Reading a greasy helix with charged neighbors: a nanobody against a TlpA family protein

Let me begin with the chemical problem. The patch we want to cover is built around a helix whose exposed face is mostly small and nonpolar: alanines, valines, a leucine, a threonine. That face offers oily surface but few polar handles. Right beside it runs a loop carrying both positive and negative side chains, so a binder must lay down nonpolar groups in the middle and match charges at the rim. A side chain that suits one zone can be wrong a few residues away.

The target is a TlpA family protein disulfide reductase from Xanthobacter, and this family shares the thioredoxin-like fold. The binder is a nanobody, a single antibody domain that reaches out with three loops, CDR1, CDR2 and CDR3. Every structure and every binding effect I describe is a computed prediction; nothing here was measured. Residues are numbered straight along each chain as shown.

Target sequence: MRKRLPGQERPRAAPLGLALALLLATSPLTAAEEEQAPPGRLAIVEGRPTSPALSLDALDGGRVTLAPDDAPTIVHFFATWCVPCRTELPALAGFARRSGVRVLLVDVAEPADRVRRFFAEGTAGPAPGPVLMDQNRAAARAWGASLLPASFVVMSGRILLAREGEVDWADPETLAVITAAAVASARTQPRDFQGEQTR

Starting nanobody: EVQLVESGGGLVQPGGSLRLSCTTSTSISSFIRVGWYRQAPGKQRELVASILSDGSRDYADSMKGRFTISRDNARNTVFLEMNNLTTEDTAVYYCNAIRVVGPLFGEEYWGQGTQVTVSS

In silico complex, binder last:
């Protein structure tokens, strides 16, 4: 009598009723492999803290320093080995083109040649802005970017919005939230405060 | 023309509660962000709470656990429930709303404010 080969597939115990519902509800291997959070929303950073300094060498030469600006800037931390980072980059590039919002990419702890090859391969599309090299992780630590990807929206030297994890850059509400935060920030500056300026 | 009308302010003893309302003259769903700000005498206007169009809420640290923002889309109203009030909560409370009209271009609206006074 030939022994039944152990199925490399899961038992088909669930074509009907309880077993199917339980297997669909409790497929831990599939759920564990797909526990990446879907792209989400930028969140307001309470108290609008002063942003950490950012001054780094750019991949294409020169040094870029984040200076206070009356327009929002996205500071985006990533690494080329980070799967959700790679998945996000095309959407962020599309967002930058559509909105005109400035983007500074910060590559965490990678050699410049690796990052250059990554963008030359073209699978992530063109970079949405200058690629800054945080080879020693000092910027990632200062900004609290302990999980990648991480995004920060900065205006006038203050952090307005942030998220650790992918942002849904294709969602029109993402730009609307950035716009709303920028408008709200401009109105709370000392010279624009309604209560202090009788208009 | 968009108008924001605050109500529900007044005098309350320390430890008391108030509910502020902000009614919008247009559909509240047209605003990406609605929020409450306050200004005490001699101080800068500060954020108290805000609610985004997706229902996510934000609170200033000093208001956490005491204040709750909510919205009623059917009545075009945003509420601020304030509990365990102290004299340091005495201020004029302003409703604020932001409507996005283009990339990096938004319209900001303010109410006239409602006075909250916390005193013995």
């Amino acid at each position: 009598m030939r022994k039944r080969l152990p199925g490399q597939e899961r038992p088909r115990a669930a074509p009907l009723g309880l077993a199917l519902a339980l297997l669909l509800a409790t497929s831990p291997l599939t759920a564990a492999e797909e526990e990446q959070a879907p792209p989400g929303r930028l969140a307001i950073v309470e108290g609008r803290p002063t942003s950490p300094a950012l001054s780094l060498d750019a991949l294409d030469g020169g040094r870029v320093t984040l200076a206070p600006d009356d327009a929002p800037t996205i500071v985006h931390f990533f690494a080329t080995w980070c799967v959700p980072c790679r998945t996000e980059l095309p959407a962020l590039a599309g967002f930058a083109r559509r909105s005109g919002v400035r983007v500074l990419l910060v590559d965490v702890a990678e050699p410049a040649d690796r990052v250059r090859r990554f963008f030359a391969e073209g699978t992530a599309g063109p970079a949405p802005g200058p690629v800054l090299m945080d080879q020693n992780r000092a910027a990632a630590r200062a900004w609290g970017a302990s999980l990648l990807p991480a995004s920060f929206v900065v205006m006038s030297g203050r952090i307005l919005l942030a998220r650790e994890g992918e942002v849904d850059w294709a969602d029109p509400e993402t730009l609307a939230v950035i716009t709303a935060a920028a408008v709200a920030s401009a109105r709370t500056q000392p010279r624009d405060f309604q209560g202090e300026q009788t208009r | 023309e968009v108008q924001l009308v605050e109500s529900g302010g007044g005098l309350v003893q320390p430890g008391g509660s108030l509910r502020l309302s902000c009614t919008t003259s247009t559909s509240i769903s047209s605003f990406i962000r609605v929020g409450w700000y306050r200004q005490a005498p001699g101080k800068q206007r500060e954020l108290v709470a805000s609610i985004l169009s997706d229902g996510s809420r934000d609170y200033a640290d000093s208001m956490k656990g005491r204040f709750t923002i909510s919205r009623d889309n059917a009545r075009n109203t945003v509420f601020l429930e304030m509990n365990n009030l102290t004299t340091e909560d005495t201020a004029v409370y302003y409703c604020n709303a932001i409507r996005v009209v283009g990339p990096l271009f938004g319209e900001e609206y303010w109410g006239q404010g409602t006075q909250v006074t916390v005193s013995s």

On the target, the helix face runs from Leu175 to Ala184, with Glu173 just before it. The charged loop includes Arg41, Ile44, Glu46 and Arg48. In the starting model, CDR1 and CDR3 of the binder cover the helix, while CDR2 sits over the loop. We change the binder, compare each variant with the current lead, and keep a swap only if it scores higher.

We start in CDR3, with Glu108 to Asp. This variant scores below the starting design. In the start, the binder's Glu108 forms a salt bridge with the target's Arg187 and lies against Val183. Asp keeps the negative charge but is one carbon shorter, so it may not reach as well. That is only an inference, because the variant has no dependable modelled pose. The start remains the current lead.

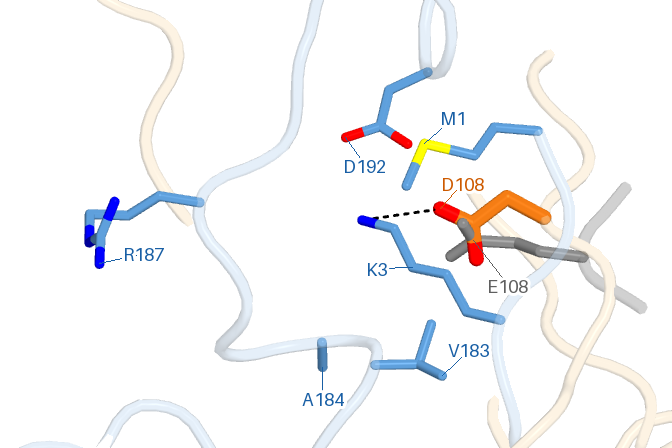
Close-up of binder Glu108 to Asp, old side chain gray and new one orange, with target residues Val183, Ala184, Arg187 and others in blue. Each close-up shows one of several predicted models, with close polar atoms joined by dashes; some don't hold up in repeat predictions, and the text doesn't count them.

Next, in CDR2, Asp58 to Ser. Predicted binding is reduced. The binder's Asp58 rests against the target's Ile44 and Glu46, and its negative charge sits near that of Glu46. Removing a like charge might have been expected to help, so these contacts do not explain the result, and the variant's own pose is too uncertain to consult. Asp58 stays.

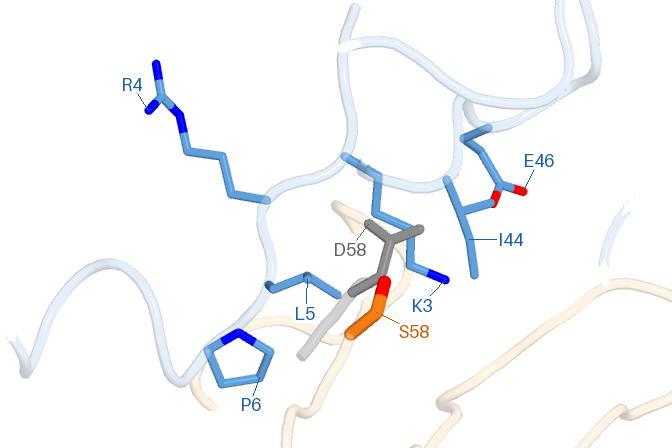
Close-up of binder Asp58 to Ser, with target residues Ile44, Glu46, Lys3 and others drawn.

Also in CDR2, Ser50 to Tyr. This swap is predicted to be strongly harmful. The binder's Ser50 is small and only grazes the target's Ile44. Tyr is far bulkier, and a likely reason for the drop is that this spot has no room for a ring, though the model gives no reliable placement for it. The lead is unchanged.

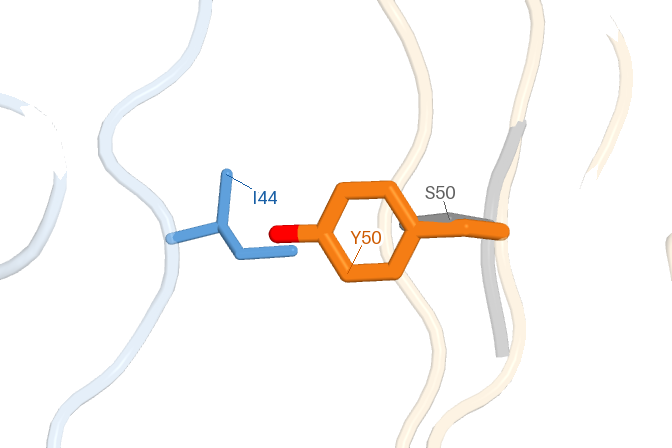
Close-up of binder Ser50 to Tyr, the variant laid onto the earlier design's pose, with target residue Ile44.

Back to CDR3, for Gly106 to Thr. The variant scores far below the current lead. Gly106 of the binder has no side chain, and it lightly touches the target's Thr179 and Val183. Thr adds bulk where the two surfaces already meet, which may push them apart; again, no trustworthy pose exists to confirm it. Gly106 is kept.

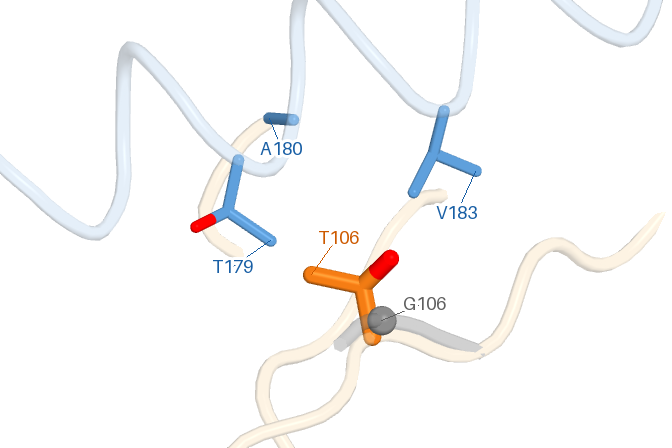
Close-up of binder Gly106 to Thr, the variant laid onto the earlier design's pose, with target residues Thr179, Ala180 and Val183.

Now CDR1, with Arg33 to Leu. By the model, this variant is much more likely to bind than the current lead. The binder's Arg33 had lain against the target's Ala180 while holding its positive charge close to that of Arg48. Leu33 keeps the contact with Ala180 and drops the charge, so the gain plausibly comes from ending that repulsion. The binder also resettles: its Tyr37 now hydrogen-bonds to the target's Arg187 and its Val100 reaches Ala180, while Ile32 lets go of Glu173. Leu33 is carried forward in the new lead.

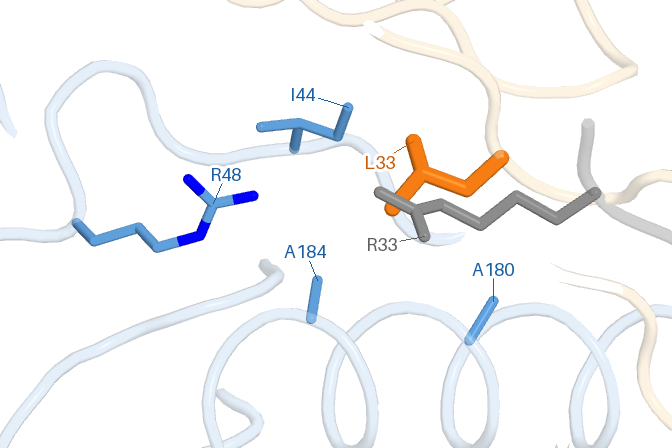
Close-up of binder Arg33 to Leu, with target residues Ile44, Arg48, Ala180 and Ala184.

In CDR2 we try Arg57 to Lys. Predicted binding is unchanged. In the current lead, the binder's Arg57 makes only slight contact with the target's Ile44 and Glu46, and Lys57 makes no lasting contact at all. Both side chains are positive, and so little rests on this position that a neutral result is unsurprising. The lead keeps Arg57.

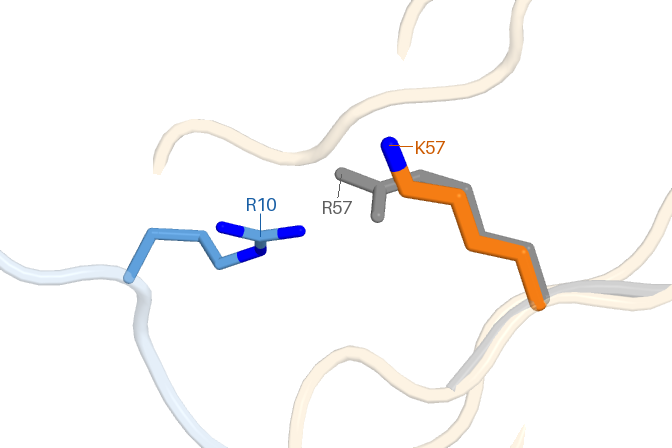
Close-up of binder Arg57 to Lys, the old binder laid onto the new pose, with target residue Arg10.

We return to a familiar CDR2 position with Asp58 to Ile. The variant scores far below the current lead. With Leu33 in place, the lead's Asp58 has a richer role than it had at the start: it forms a salt bridge with the target's Arg48 and its side chain hydrogen-bonds to the backbone of Gly47, though Glu46 is still nearby. Ile58 retains only the nonpolar contact with Ile44. An oily side chain cannot replace the charge or the hydrogen bond, which probably accounts for much of the loss. The binder's Ile32 and Leu52 also lose their hold on Val177. Asp58 stays.

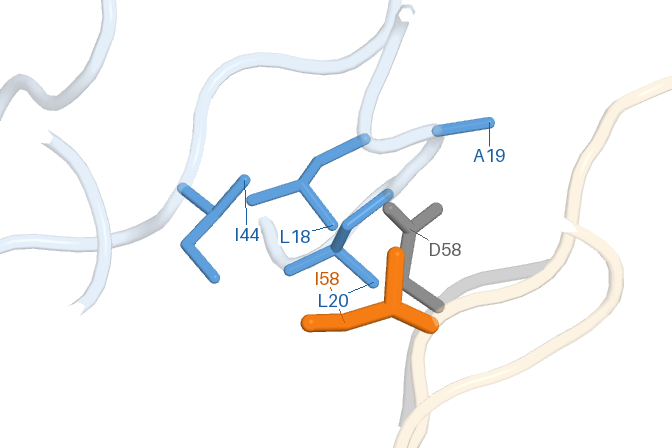
Close-up of binder Asp58 to Ile, the old binder laid onto the new pose, with target residues Leu18, Ala19, Leu20 and Ile44.

In CDR3, Phe105 to Thr. This swap is predicted to be harmless, with no real change in either direction. The binder's Phe105 brushes the target's Thr179, and Thr105 does the same. The large ring seems to contribute little here, so losing it costs little. Elsewhere, the salt bridge between the binder's Lys64 and the target's Glu46 disappears from the model, without a visible penalty. The lead keeps Phe105.

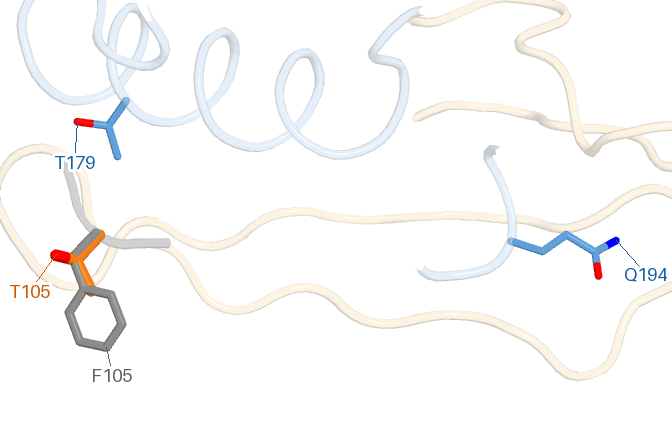
Close-up of binder Phe105 to Thr, with target residues Thr179 and Gln194.

At the same position, Phe105 to Ser. The variant scores level with the current lead. Ser105 also just brushes the target's Thr179. Two framework residues of the binder pick up contacts, Arg45 with Phe193 and Trp110 with Gln197, yet the prediction does not move. An aromatic and two small polar residues all do about equally well here, as expected of a side chain at the margin. Phe105 remains.

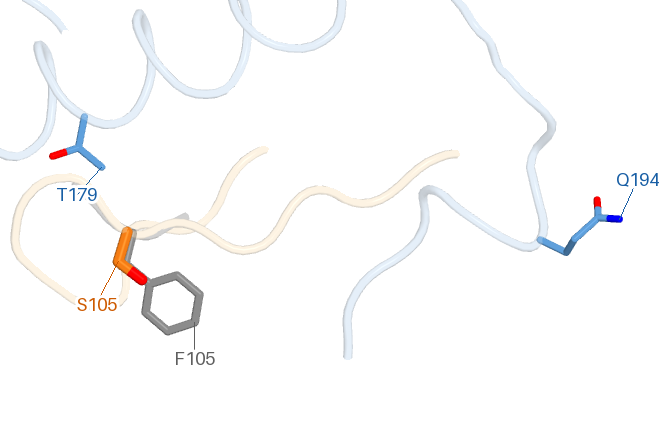
Close-up of binder Phe105 to Ser, with target residues Thr179 and Gln194.

The next variant makes two swaps together: Ser53 to Asn in CDR2 and Pro103 to Ile in CDR3. It is predicted to be helpful, scoring above the current lead. The binder's residue 53 hydrogen-bonds to the target's Glu173 both before and after. Pro103 lay against Leu175; Ile103 covers Leu175 and Ser99 as well. The wider nonpolar contact may contribute, but the swaps were never separated, so neither can claim the gain. Asn53 and Ile103 both go forward.

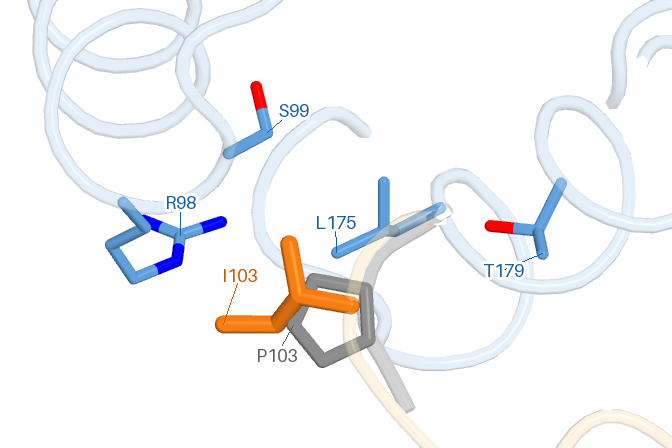
Close-up of binder Pro103 to Ile, with target residues Arg98, Ser99, Leu175 and Thr179.

Another pair, both in CDR3: Ile103 to Leu and Glu107 to Asp. Predicted binding is greatly reduced. Leu103 still meets the target's Leu175 but no longer touches Ser99. Residue 107 makes no lasting contact in either form. The difference in side-chain shape at 103 could matter, but one lost contact seems a thin explanation for so large a drop, and the pair leaves the blame unassigned. Ile103 and Glu107 stay.

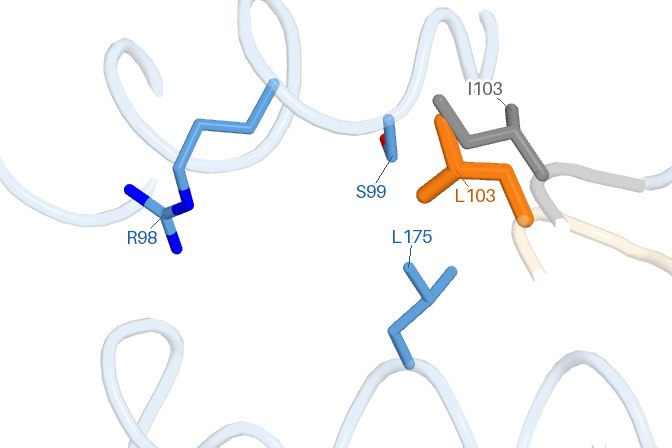
Close-up of binder Ile103 to Leu, with target residues Arg98, Ser99 and Leu175.

In CDR2, Asp54 to Tyr. By the model, this variant is more likely to bind than the current lead. The binder's Asp54 had touched only the target's Arg41. Tyr54 still covers Arg41 and now also lies against Ala37, Pro38, Leu42, Glu173 and Val177, while its side chain hydrogen-bonds to the backbone of Leu42. A large aromatic side chain with a polar tip can do both jobs, and that broader coverage is the likely source of the gain. Tyr54 is carried forward.

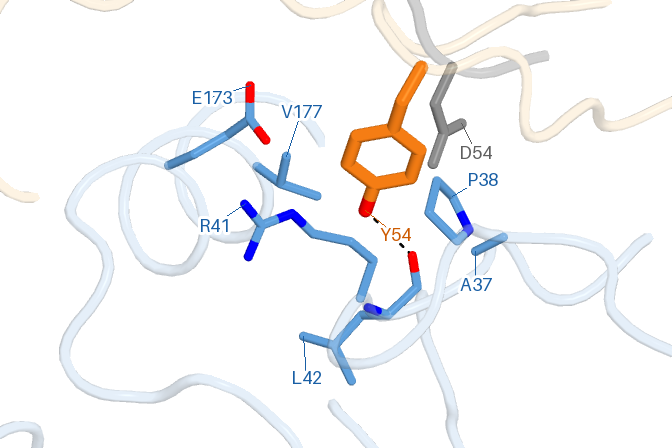
Close-up of binder Asp54 to Tyr, with target residues Ala37, Pro38, Arg41, Leu42, Glu173 and Val177.

In CDR3, Gly106 to Leu. This swap is predicted to be very harmful. Leu106 does gain fuller contact with the target's Thr179 and Val183, so local contact alone would mislead us. But the binder shifts, and its Ile32 loses Ala180, its Tyr54 loses Glu173 and its Ile98 loses Ala184. As with Thr, the added bulk probably disturbs a close fit. Gly106 is kept.

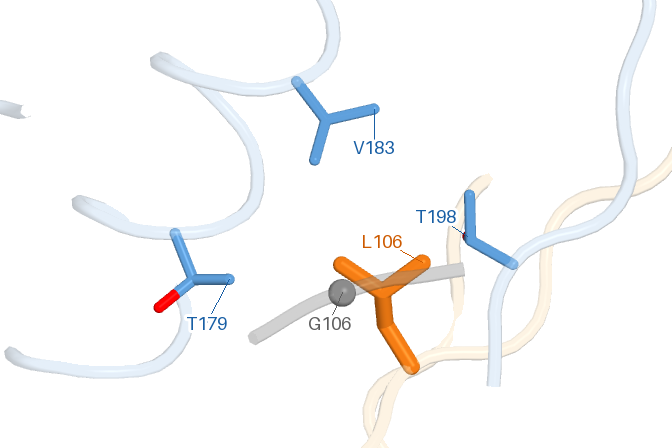
Close-up of binder Gly106 to Leu, with target residues Thr179, Val183 and Thr198.

In CDR2, Tyr59 to Lys. Predicted binding is essentially unchanged. The binder's Tyr59 rests against the target's Glu46; Lys59 only skims Glu46 and Gly47. Lys brings a positive charge near a negative one but gives up the ring's contact, and the two effects may roughly cancel. The salt bridge from the binder's Glu108 to Arg187, absent from the current lead, returns here without raising the score. Tyr59 stays.

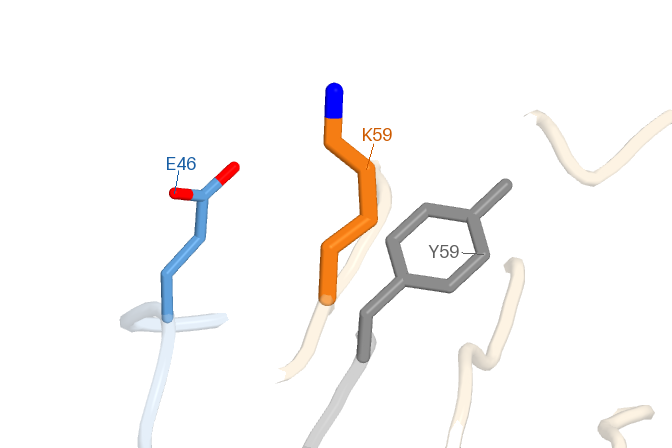
Close-up of binder Tyr59 to Lys, with target residue Glu46.

Still in CDR2, Ser56 to Tyr. The variant scores far below the current lead. The binder's Ser56 uses its side chain to hydrogen-bond to the backbone of the target's Ile44. Tyr56 loses that bond and instead lies against Ala37, Ala43 and Ile44. More surface is touched, yet the prediction falls, perhaps because so large a side chain forces the loop out of place. Ser56 remains.

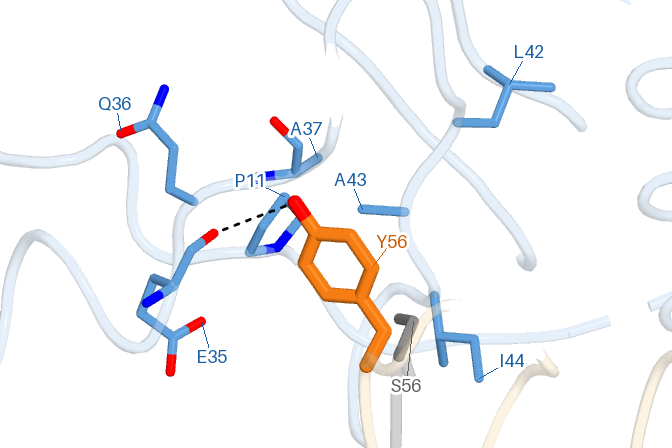
Close-up of binder Ser56 to Tyr, with target residues Gln36, Ala37, Leu42, Ala43, Ile44 and others.

Two CDR2 swaps together: Leu52 to Asp and Tyr59 to Trp. Predicted binding is reduced. The binder's Leu52 spans the target's Ile44 and Val177; Asp52 keeps only Ile44. Trp59 rests against Glu46, just as Tyr59 did. Nearby, Asn53 loses its hydrogen bond to Glu173. A charged side chain is a poor match for nonpolar neighbors, which makes Asp52 the likelier culprit, but the pair does not prove it. Leu52 and Tyr59 stay.

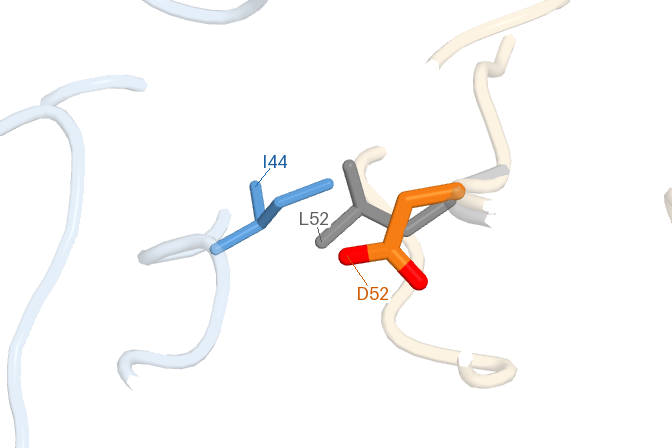
Close-up of binder Leu52 to Asp, the old binder laid onto the new pose, with target residue Ile44.

At another CDR2 position, Arg57 to Met. The variant scores about even with the current lead. The binder's Arg57 skims the target's Ile44, while Met57 skims Glu35, Ile44 and Glu46. Losing the positive charge makes no visible difference, which suggests that the charge was doing little. Arg57 is kept.

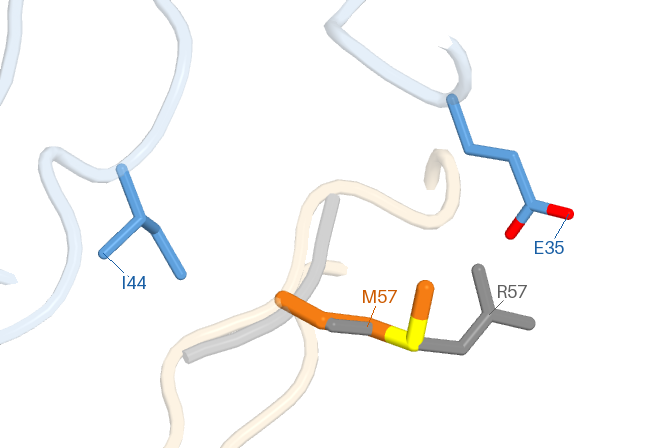
Close-up of binder Arg57 to Met, the old binder laid onto the new pose, with target residues Glu35 and Ile44.

In CDR3, Tyr109 to Ala. This swap is predicted to be harmless. Neither Tyr109 nor Ala109 of the binder makes a lasting contact with the target, so cutting the side chain back removes nothing the interface appears to use. Tyr109 stays.

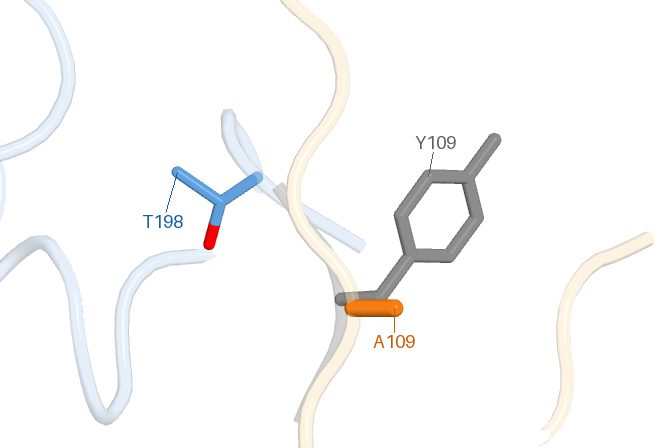
Close-up of binder Tyr109 to Ala, with target residue Thr198.

That closes the series. The best design is the one that carries Leu33, Asn53, Tyr54 and Ile103, and it scores far above the start.

Final nanobody: EVQLVESGGGLVQPGGSLRLSCTTSTSISSFILVGWYRQAPGKQRELVASILNYGSRDYADSMKGRFTISRDNARNTVFLEMNNLTTEDTAVYYCNAIRVVGILFGEEYWGQGTQVTVSS

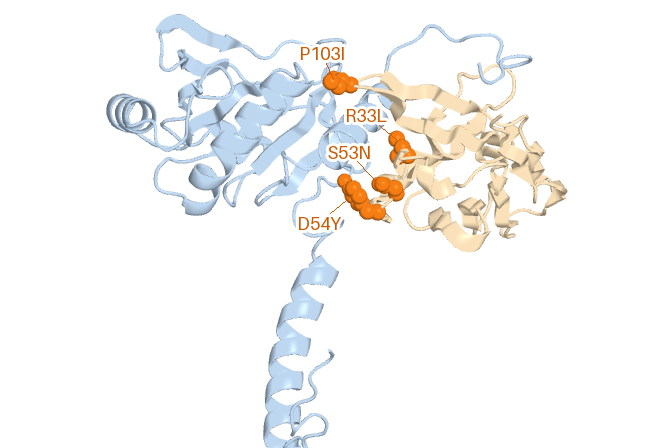
The whole final complex, target pale blue and binder pale orange, with the side chains that differ from the start shown as orange spheres.

So what does this target want from a binder? Over the helix, the predictions favor nonpolar side chains: Ile32 and Leu33 from CDR1, with Ile98, Val100 and Ile103 from CDR3. At 33, Leu is strongly preferred to Arg, whose charge sits near the target's Arg48. At 103, Ile arrived in a helpful pair and Leu in a harmful one, so the preference for Ile is suggestive, not settled.

Over the loop, they favor matched polar groups. Asp58 looks valuable for its salt bridge with Arg48 and its hydrogen bond to Gly47; both Ser and Ile score lower. Ser56 should stay small and polar, to hold the backbone of Ile44. Tyr54 bridges the two zones, and there a broad aromatic is favored over Asp. Asn53 keeps a hydrogen bond to Glu173, though its own share of the gain is unknown. Leu52 is probably best left nonpolar, with the caution that its only test came alongside another swap.

The predictions also say where to avoid bulk. Gly106 tolerates neither Thr nor Leu, and Ser50 does not accept Tyr. Glu108 is less clear: shortening it hurt in the starting design, yet its salt bridge is missing from the final model. Positions 57, 105 and 109 accept quite different side chains with little change, and 59 accepts Lys, so they look like better places to adjust other properties than to seek affinity. The broader lesson is that added contact is not enough: Leu106 and Tyr56 both touch more of the target, and both are predicted to bind far worse.